# Substitutions in a nanobody against a MarR-type protein

The target is an HTH marR-type domain-containing protein from Hyphomicrobiales: MIELLFFAYRDFVADPDRILAEYGFGRAHHRVLHFVDRHPGLTIAELLDILRITKQSLNRVLKELIEQGYIAQRTGTSDRRHRLLTCTPKGRQLAQRLAGVQGRRVRRALAEMGPSLREPASRFLLAMIEPEERAAVSRLIAGGEPTAEIPAGNGACP

The starting binder is a 125-residue nanobody (VHH): QVQLVESGGGSVQAGGSLRLSCAASGNTLSLYSMGWFRQGPGKEREGVASIRLWNGYTYYTDSVKGRFTISQDNAKNTIYLQMNSLKPEDTAMYFCAGASESSFDFLELSAYVYWGRGTQVTVSS

The two are predicted to dock like this:
């Protein structure tokens, strides 16, 4: 199981890595793009909480994405102290392309397993998360903008 | 399907305090945010305070900052609005609201799809 997780993760990230190389971006850029695209209006503090990286690392990646026109930062309408993040159309296009290649791999794997194993597979992944984080993660995943990551109604889905 | 039930409204003198409660039931894990909105006589419904349930991040309209506090009790699927230093202009019907998706603006009315029946707050001079 430990080595299966290693090899599955290796291949899961290899797909988007090839796309990211075209832009001079790495996995940290991908993760920022993914969550900002999924959750328009995230604050920097919230993004730090999701990614569990240093503020210095996030600031470097975010600066690059803002300067190159993938992410915009703006002030909230009623509270100018909040700095809110959103993807630009250019950023959304890249984020959706990256999610698309990862979604295709997930759909292929689920199709090989059969329709009854989708929910058990999700339960397994949730069980790998720290118990005290599971409620927060589940709420975060349930919210946000749809992605191509896991499309509904593909084949024998229940 | 999520049901929201407010309580704690009433009448109070200016400068007083009230605490509103909103209990959520049904598919509550689908909720991303909850908030309080209010509608005064002859006025449009406006946002007061909201909270993102996954991380507890709060947001307030300017007119209530420092006086009102939104909080959550996730074990009870309940949010609260502690209202201190109440003013006659705070008189309104207060509605609990819920959103199932993230929103660019924390108090954007159109982002909230679940609504309670409201609880009246009246502040006399």
């Amino acid at each position: 199981m430990i080595e299966l997780l290693f090899f599955a993760y290796r291949d899961f990230v290899a797909d988007p890595d090839r796309i990211l190389a075209e832009y001079g971006f790495g996995r940290a850029h991908h993760r920022v793009l993914h969550f900002v695209d999924r959750h328009p209006g995230l604050t920097i503090a919230e993004l730090l909480d999701i990614l569990r990286i240093t503020k210095q690392s996030l600031n470097r990646v975010l600066k690059e994405l803002i300067e190159q026109g993938y992410i915009a930062q703006r002030t909230g309408t009623s509270d100018r102290r909040h700095r809110l993040l959103t993807c630009t159309p250019k950023g959304r296009q890249l984020a959706q392309r990256l999610a698309g290649v990862q979604g295709r791999r997930v759909r292929r794997a689920l199709a090989e397993m059969g329709p009854s194993l989708r929910e058990p597979a999700s339960r397994f992944l949730l069980a790998m998360i720290e118990p005290e984080e599971r409620a927060a993660v589940s709420r975060l995943i349930a919210g946000g903008e749809p992605t191509a990551e896991i499309p509904a109604g593909n084949g024998a889905c229940p | 399907q999520v049901q929201l039930v407010e309580s704690g409204g009433g009448s109070v003198q200016a400068g007083g305090s009230l605490r509103l409660s909103c209990a959520a039931s049904g598919n509550t894990l689908s909720l991303y945010s909850m908030g309080w909105f209010r509608q005064g006589p002859g006025k449009e419904r406006e946002g007061v305070a909201s909270i993102r349930l996954w991380n507890g991040y709060t947001y307030y309209t300017d007119s209530v900052k420092g006086r009102f506090t939104i909080s959550q009790d996730n074990a009870k699927n309940t949010i609260y609005l502690q209202m201190n230093s109440l003013k006659p202009e705070d008189t309104a019907m207060y509605f609990c609201a819920g959103a199932s998706e993230s929103s660019f603006d924390f108090l954007e009315l159109s982002a909230y799809v679940y609504w309670g029946r409201g609880t009246q707050v009246t502040v006399s001079s």

Numbering runs sequentially along each chain, without antibody-specific conventions. The target site spans a loop at His39 to Thr43, the adjoining helix bearing Glu46 and Asp49, strands and loop from Arg74 to Thr86, and a helix and tail from Ala135 onward.

All structures and binding outcomes here are computed, with no experimental measurements behind them. Each trial is compared with the incumbent, the best design so far. The first incumbent is the starting design, which cannot be placed reliably on the target.

## Trial 1: L29D and S100G

The predicted binding call for L29D with S100G is a loss. The pair puts a charge in CDR1 and a flexible glycine in CDR3. Neither design docks convincingly, so contacts cannot explain the difference, and both substitutions are dropped.

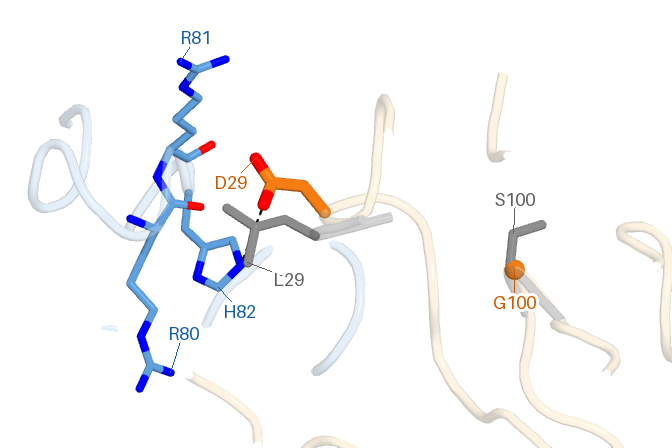
L29D and S100G near target Arg80, Arg81 and His82, with the old binder laid onto the new pose; old side chains are gray, new ones orange and target residues blue. These views use one predicted model apiece and draw its polar contacts as dashes; the description keeps to bonds found in a majority of the models.

## Trial 2: Y59F and F104M

After Y59F and F104M, the binder is predicted to hold the target more tightly than the incumbent does. A credible pose appears. In CDR2, Phe59 rests against target Asp79 and His82, while in CDR3, Met104 lies across target Pro40, Arg74, Leu84, Leu85 and Thr86. Flexible, nonpolar methionine plausibly suits this uneven surface, though neither substitution is tested alone. Both carry forward.

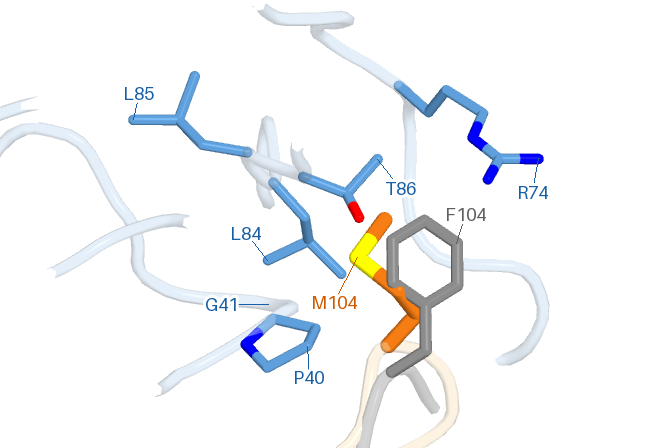
F104M with target Pro40, Gly41, Arg74, Leu84, Leu85 and Thr86.

## Trial 3: E101R

Introducing E101R into CDR3 raises the binder's predicted affinity. Glu101 only grazes the target's Gly143, Glu145 and Pro146, whereas Arg101 settles against Gly143 and Pro146. The longer side chain probably covers this tail better, and removing a negative charge near Glu145 may help. The variant becomes the incumbent.

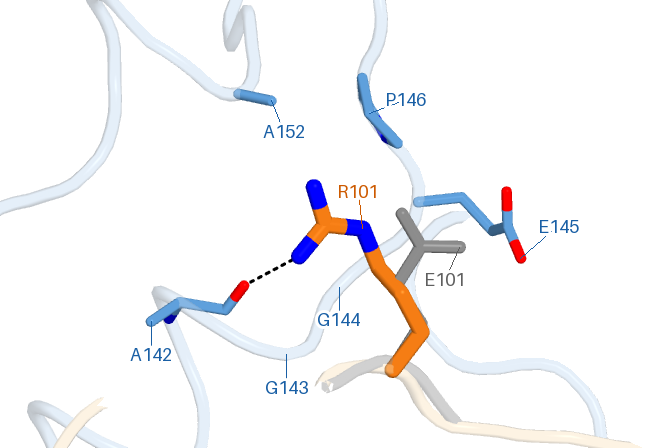
E101R beside target Ala142 to Pro146 and Ala152.

## Trial 4: Y57R and S102E

Y57R with S102E: a far worse binder, by prediction. In the incumbent, CDR2's Tyr57 lies against target Ala45 and Glu46 and hydrogen-bonds to Asp49. CDR3's Ser102 touches target His39 and makes a backbone hydrogen bond with Gly143. The variant has no dependable pose, even though arginine might seem a natural partner for that acidic helix. Either new charge could be responsible, and both are discarded.

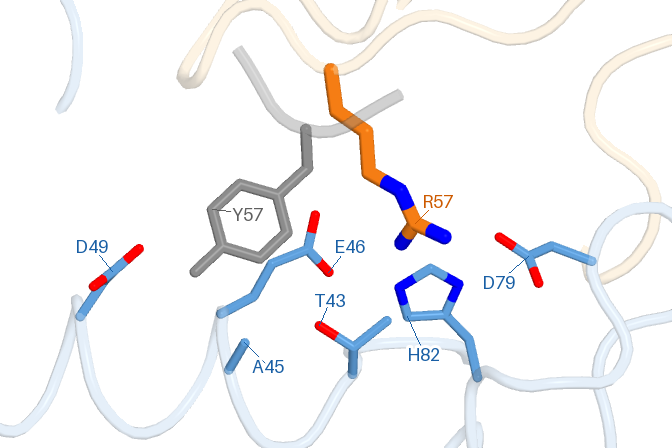
Y57R with target Thr43, Ala45, Glu46, Asp49, Asp79 and His82.

## Trial 5: S100T

All told, the S100T variant is predicted to bind much as the incumbent does. Serine and threonine alike merely brush target Ala142 and Gly143, so the extra methyl on CDR3 has little to press against. Elsewhere, binder Asp105 gains a hydrogen bond to the target's Ser78 backbone, while binder Phe106 loses its packing. Ser100 stays.

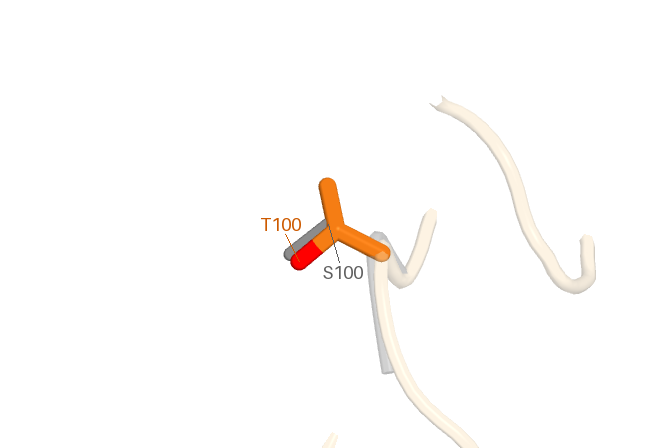
S100T, with no target residue close enough to be drawn.

## Trial 6: R101P

The computed call for R101P is a large loss. Pro101 keeps the contact with target Gly143 but no longer reaches Pro146. Farther along CDR3, Met104 leaves target Arg74 and Leu84, and Phe106 shifts from target Asp79 to Thr43. Proline's constrained backbone may distort the loop, spreading the cost beyond one side chain. Arg101 is retained.

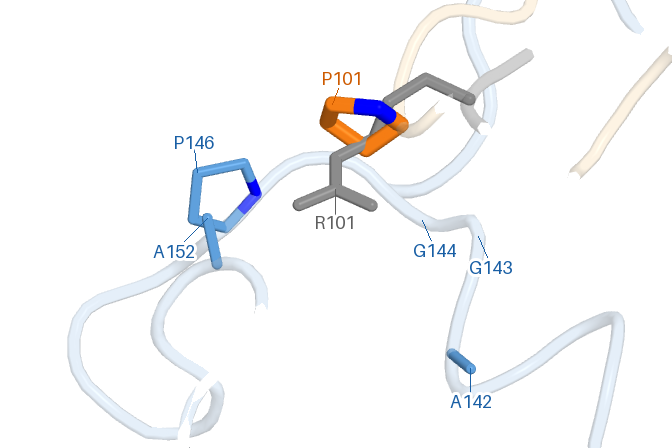
R101P with target Ala142, Gly143, Gly144, Pro146 and Ala152.

## Trial 7: F106L

After F106L, the modelled grip on the target is about as tight as the incumbent's. Phe106 in CDR3 leans on target Asp79 and Leu84, while the smaller leucine makes no lasting contact. The backbone of binder Thr58 gains hydrogen bonds to target Arg81 and His82, which may compensate. The incumbent stands.

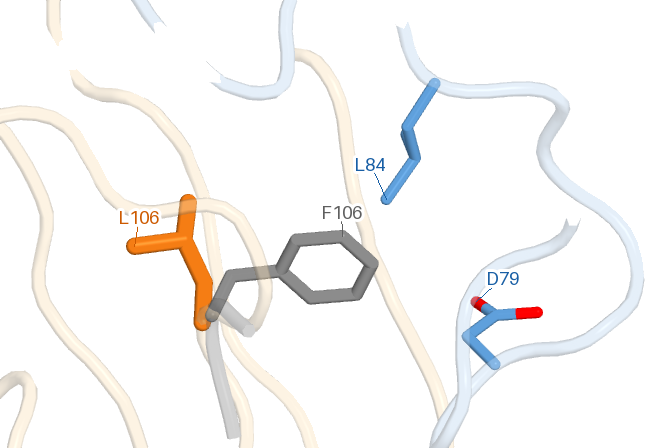
F106L near target Asp79 and Leu84.

## Trial 8: Y57F

Introducing Y57F leaves predicted affinity essentially unchanged. Removing this CDR2 hydroxyl costs the hydrogen bond to target Asp49, but the ring still covers Ala45 and Glu46. The bond therefore seems dispensable, perhaps because water can satisfy both partners nearly as well. Tyr57 stays.

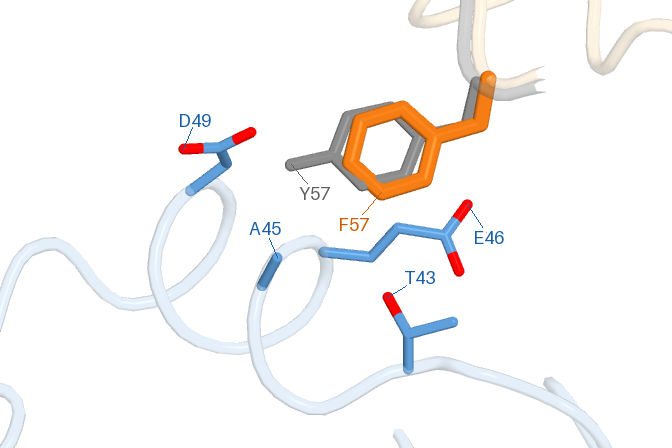
Y57F with target Thr43, Ala45, Glu46 and Asp49.

## Trial 9: T58V and F59Y

T58V with F59Y: no real change in predicted binding. In CDR2, Val58 gives up threonine's faint contact with target His82, and Tyr59 trades packing on His82 for hydrogen bonds to target Ser78. Other contacts shift too, including the loss of a salt bridge between binder Lys65 and target Asp79. The exchanges appear to balance, and neither substitution is kept.

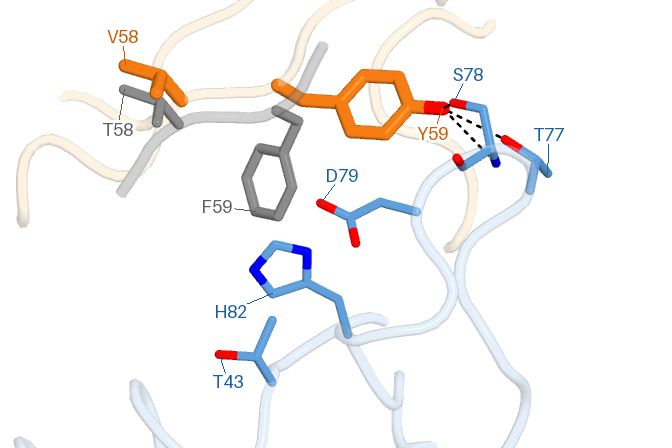
T58V and F59Y with target Thr43, Thr77, Ser78, Asp79 and His82.

## Trial 10: N55S and F106W

All told, the N55S and F106W variant binds more strongly in the prediction. Ser55 in CDR2 touches and hydrogen-bonds to target Glu46, just as asparagine does. Trp106 in CDR3 has no stable contact, giving up phenylalanine's hold on target Asp79 and Leu84.

The new contacts lie elsewhere: binder Tyr32 packs against and hydrogen-bonds to target His39, and binder Trp54 meets target Leu42, although Tyr57 loses its bond to target Asp49. This suggests a subtle reseating that cannot be credited to either substitution alone. Both enter the incumbent.

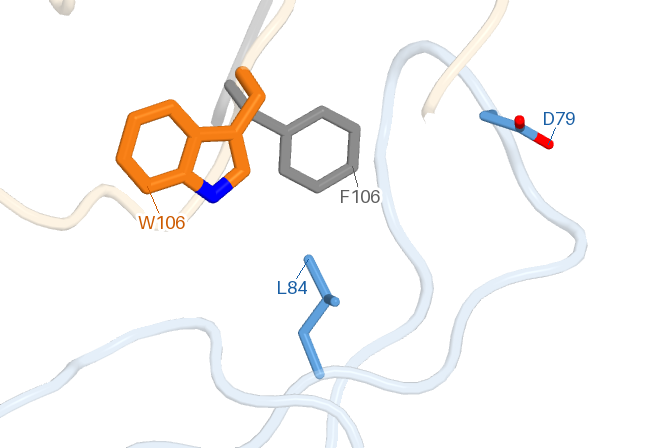
F106W near target Asp79 and Leu84.

## Trial 11: F59S and M104V

The predicted call for F59S with M104V is no appreciable change. Ser59 contacts target Asp79 in place of His82. Val104 keeps target Pro40 and Thr86, exchanging Arg74 for Gly41. A shorter nonpolar side chain thus seems able to serve this patch, at least in this pairing. The incumbent is unchanged.

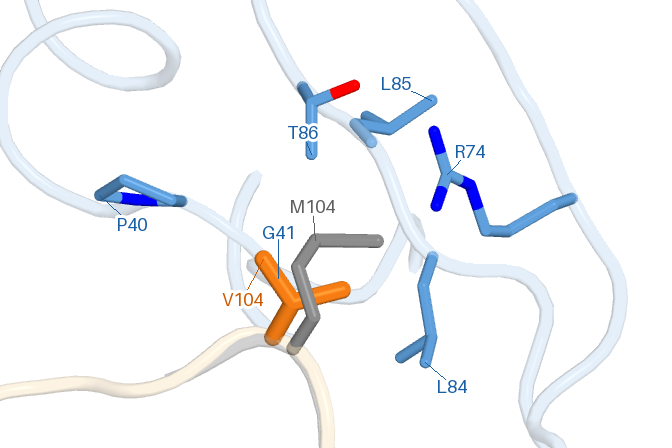
M104V with target Pro40, Gly41, Arg74, Leu84, Leu85 and Thr86.

## Trial 12: Y32G and R101H

After Y32G and R101H, the binder is expected to hold on far more loosely than the incumbent. Glycine removes a CDR1 side chain that hydrogen-bonds to target His39 and nestles against His39, Leu140 and Gly143. His101 touches Gly143 but lacks arginine's contact with target Pro146 and its bond to the Gly144 backbone. Both substitutions strip contacts from the same region, so their shares of the cost are unclear. Neither is kept.

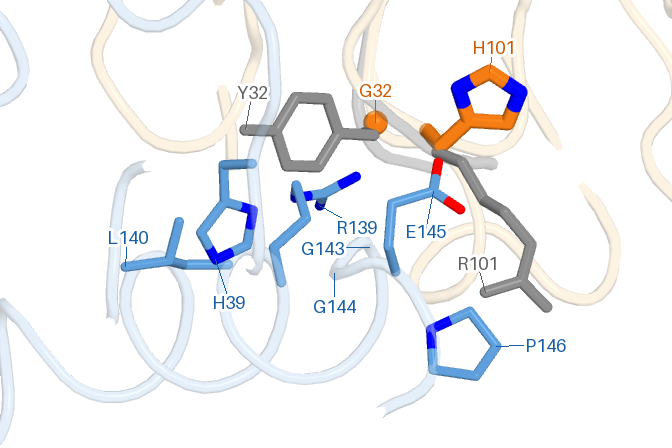
Y32G and R101H with target His39, Arg139, Leu140 and Gly143 to Pro146.

## Trial 13: L53I and F59L

Introducing L53I and F59L into CDR2 lowers predicted affinity. Their partners stay the same, target Arg139 for position 53 and His82 for position 59, so local contacts do not explain the result. In CDR3, however, Met104 loses target Pro40 and Asp105 loses its bond to target Ser78, suggesting an indirect effect of altered shape. The pair is dropped.

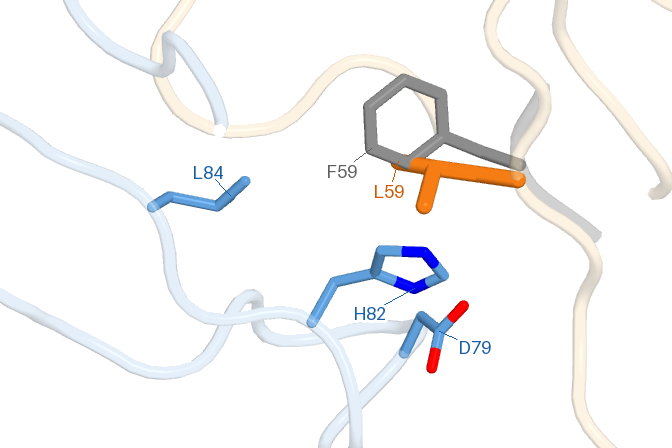
F59L with target Asp79, His82 and Leu84.

## Trial 14: Y57L and D105H

Y57L with D105H: about the same computed binding. Leu57 still packs against target Glu46 and His82, but loses Thr43 and tyrosine's hydrogen bond to His82. In CDR3, His105 only skims target Arg74, whereas aspartate bonds to Thr77 and Ser78. These hydrogen bonds appear expendable, though a new contact between binder Trp106 and target Leu84 may offset them. The incumbent remains.

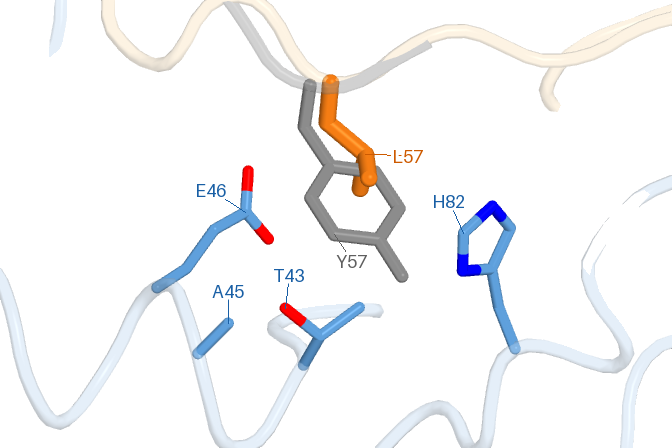
Y57L with target Thr43, Ala45, Glu46 and His82.

## Trial 15: F59Y

All told, the F59Y variant is predicted to bind about as well as the incumbent. Tyr59 exchanges packing on target His82 for a hydrogen bond to the Ser78 backbone. Nearby, binder Tyr57 switches its hydrogen bond from target His82 to Asp49. The added hydroxyl seems to rearrange contacts without net benefit, and Phe59 stays.

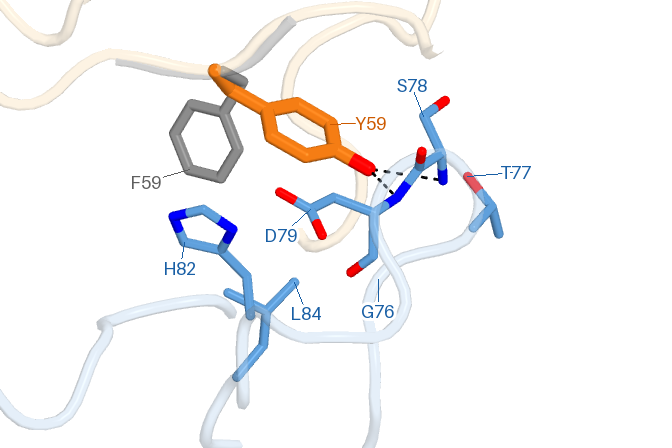
F59Y with target Gly76 to Asp79, His82 and Leu84.

## Trial 16: F59Y and D105S

The computed call for F59Y with D105S is a gain. Here Tyr59 rests on target His82, as phenylalanine does. Ser105 forfeits aspartate's bonds to target Thr77 and Ser78 and only grazes Leu84. However, binder Ser103 gains a backbone-to-backbone hydrogen bond with target Pro40, and binder Tyr57 engages target Asp49, while binder Tyr32 leaves His39.

Because F59Y alone is neutral on the same incumbent, the gain points to D105S, at least alongside Tyr59. A small, uncharged residue may let CDR3 sit better. Both substitutions carry forward.

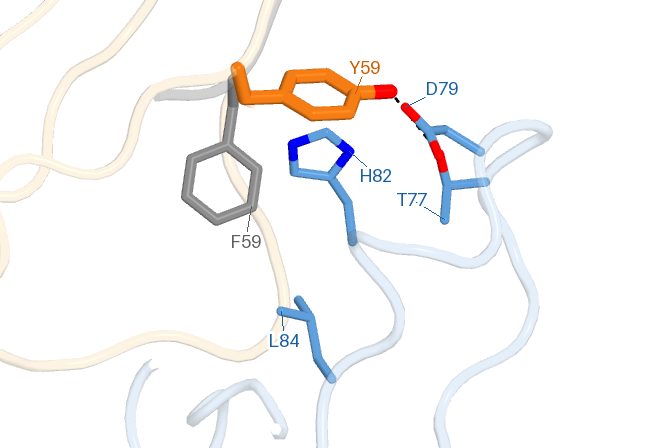
F59Y with target Thr77, Asp79, His82 and Leu84.

## Trial 17: L31E and S105V

After L31E and S105V, the predicted hold is far looser than the incumbent's. Leu31 in CDR1 bonds through its backbone to target Arg139, and Ser105 has just a glancing contact with target Leu84. The variant cannot be docked with confidence. Glutamate could disturb CDR1, or branched valine could strain CDR3, but the effects cannot be separated. Both are discarded.

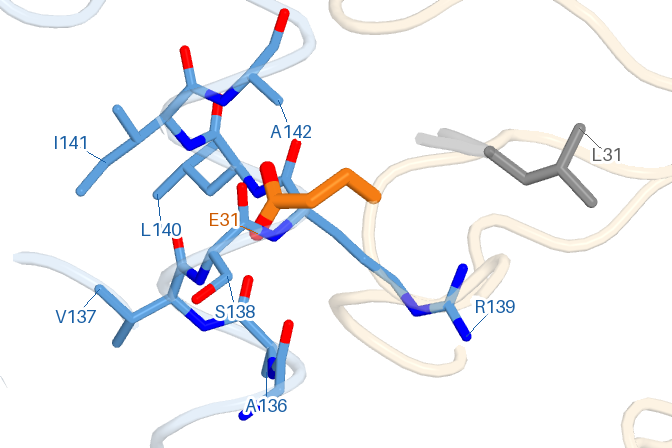
L31E beside target Ala135 to Ala142, with the variant laid onto the earlier design's pose.

## Trial 18: S55N and W106F

Introducing S55N and W106F reduces the expected affinity. Asn55 keeps the hydrogen bond to target Glu46 but not the packing. Phe106 still lies against target His82 and Leu84, yet cannot make the bond that tryptophan now forms with the His82 backbone. Binder Trp54 also loses target Leu42, and Tyr57 loses Ala45 and Glu46. This reversal of trial 10 supports Ser55 and Trp106 as a pair, and both are retained.

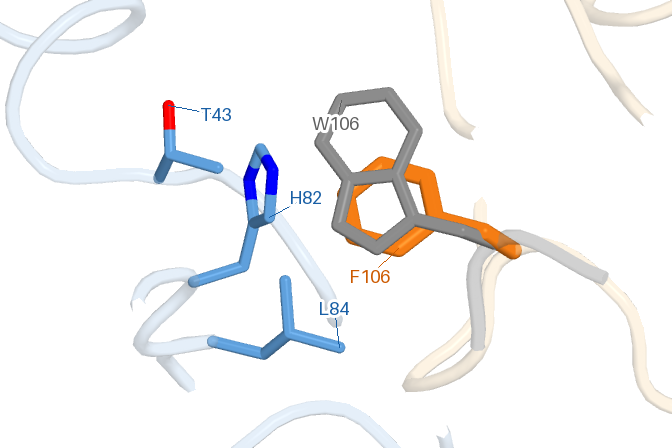
W106F with target Thr43, His82 and Leu84.

## The resulting design

The best design overall comes from trial 16: QVQLVESGGGSVQAGGSLRLSCAASGNTLSLYSMGWFRQGPGKEREGVASIRLWSGYTYYTDSVKGRFTISQDNAKNTIYLQMNSLKPEDTAMYFCAGASRSSMSWLELSAYVYWGRGTQVTVSS

It carries N55S, E101R, F104M, D105S and F106W, with position 59 back at its original tyrosine. It has a confidently modelled interface and is predicted to bind far better than the starting design.

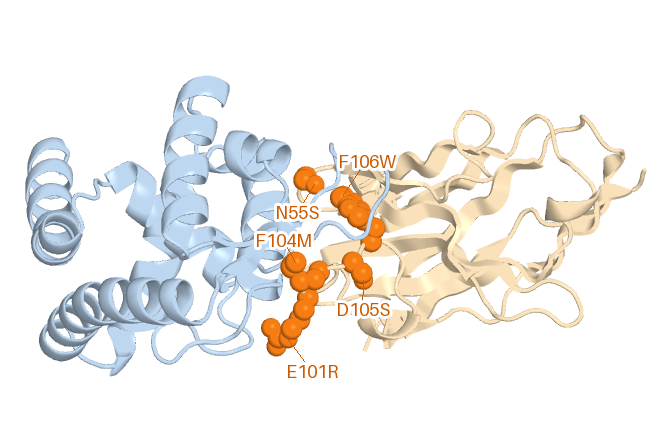
The whole final complex, with the target pale blue, the binder pale orange and side chains that differ from the start as orange spheres.

## What this target wants from a binder

The predictions favor nonpolar and aromatic packing, supported by backbone hydrogen bonds. In CDR2, Trp54 spans target Leu42, Glu46, Ile50, Ala136, Arg139 and Leu140, while Arg52 forms a salt bridge with Glu46. Neither is varied, so their importance is inferred from contacts. Position 57 accepts tyrosine, phenylalanine or, in one pairing, leucine against the target's acidic helix, and position 59 is fairly permissive.

In CDR3, they favor a long arginine at 101 reaching target Pro146, serines at 102 and 103 bonding to the target backbone, and methionine, or possibly valine, at 104 against target Pro40 and Thr86. Small, neutral serine is preferred at 105, and tryptophan at 106 together with Ser55. In CDR1, they support keeping Tyr32 against target Gly143, along with the backbone bonds from Thr28 and Leu31 to target Arg139.

The clearest single substitution to avoid is proline at 101. Large predicted losses also follow Y57R with S102E, Y32G with R101H, and L31E with S105V, although each pair shares the blame. Adding a side-chain hydrogen bond or a seemingly complementary charge does not by itself ensure better predicted binding.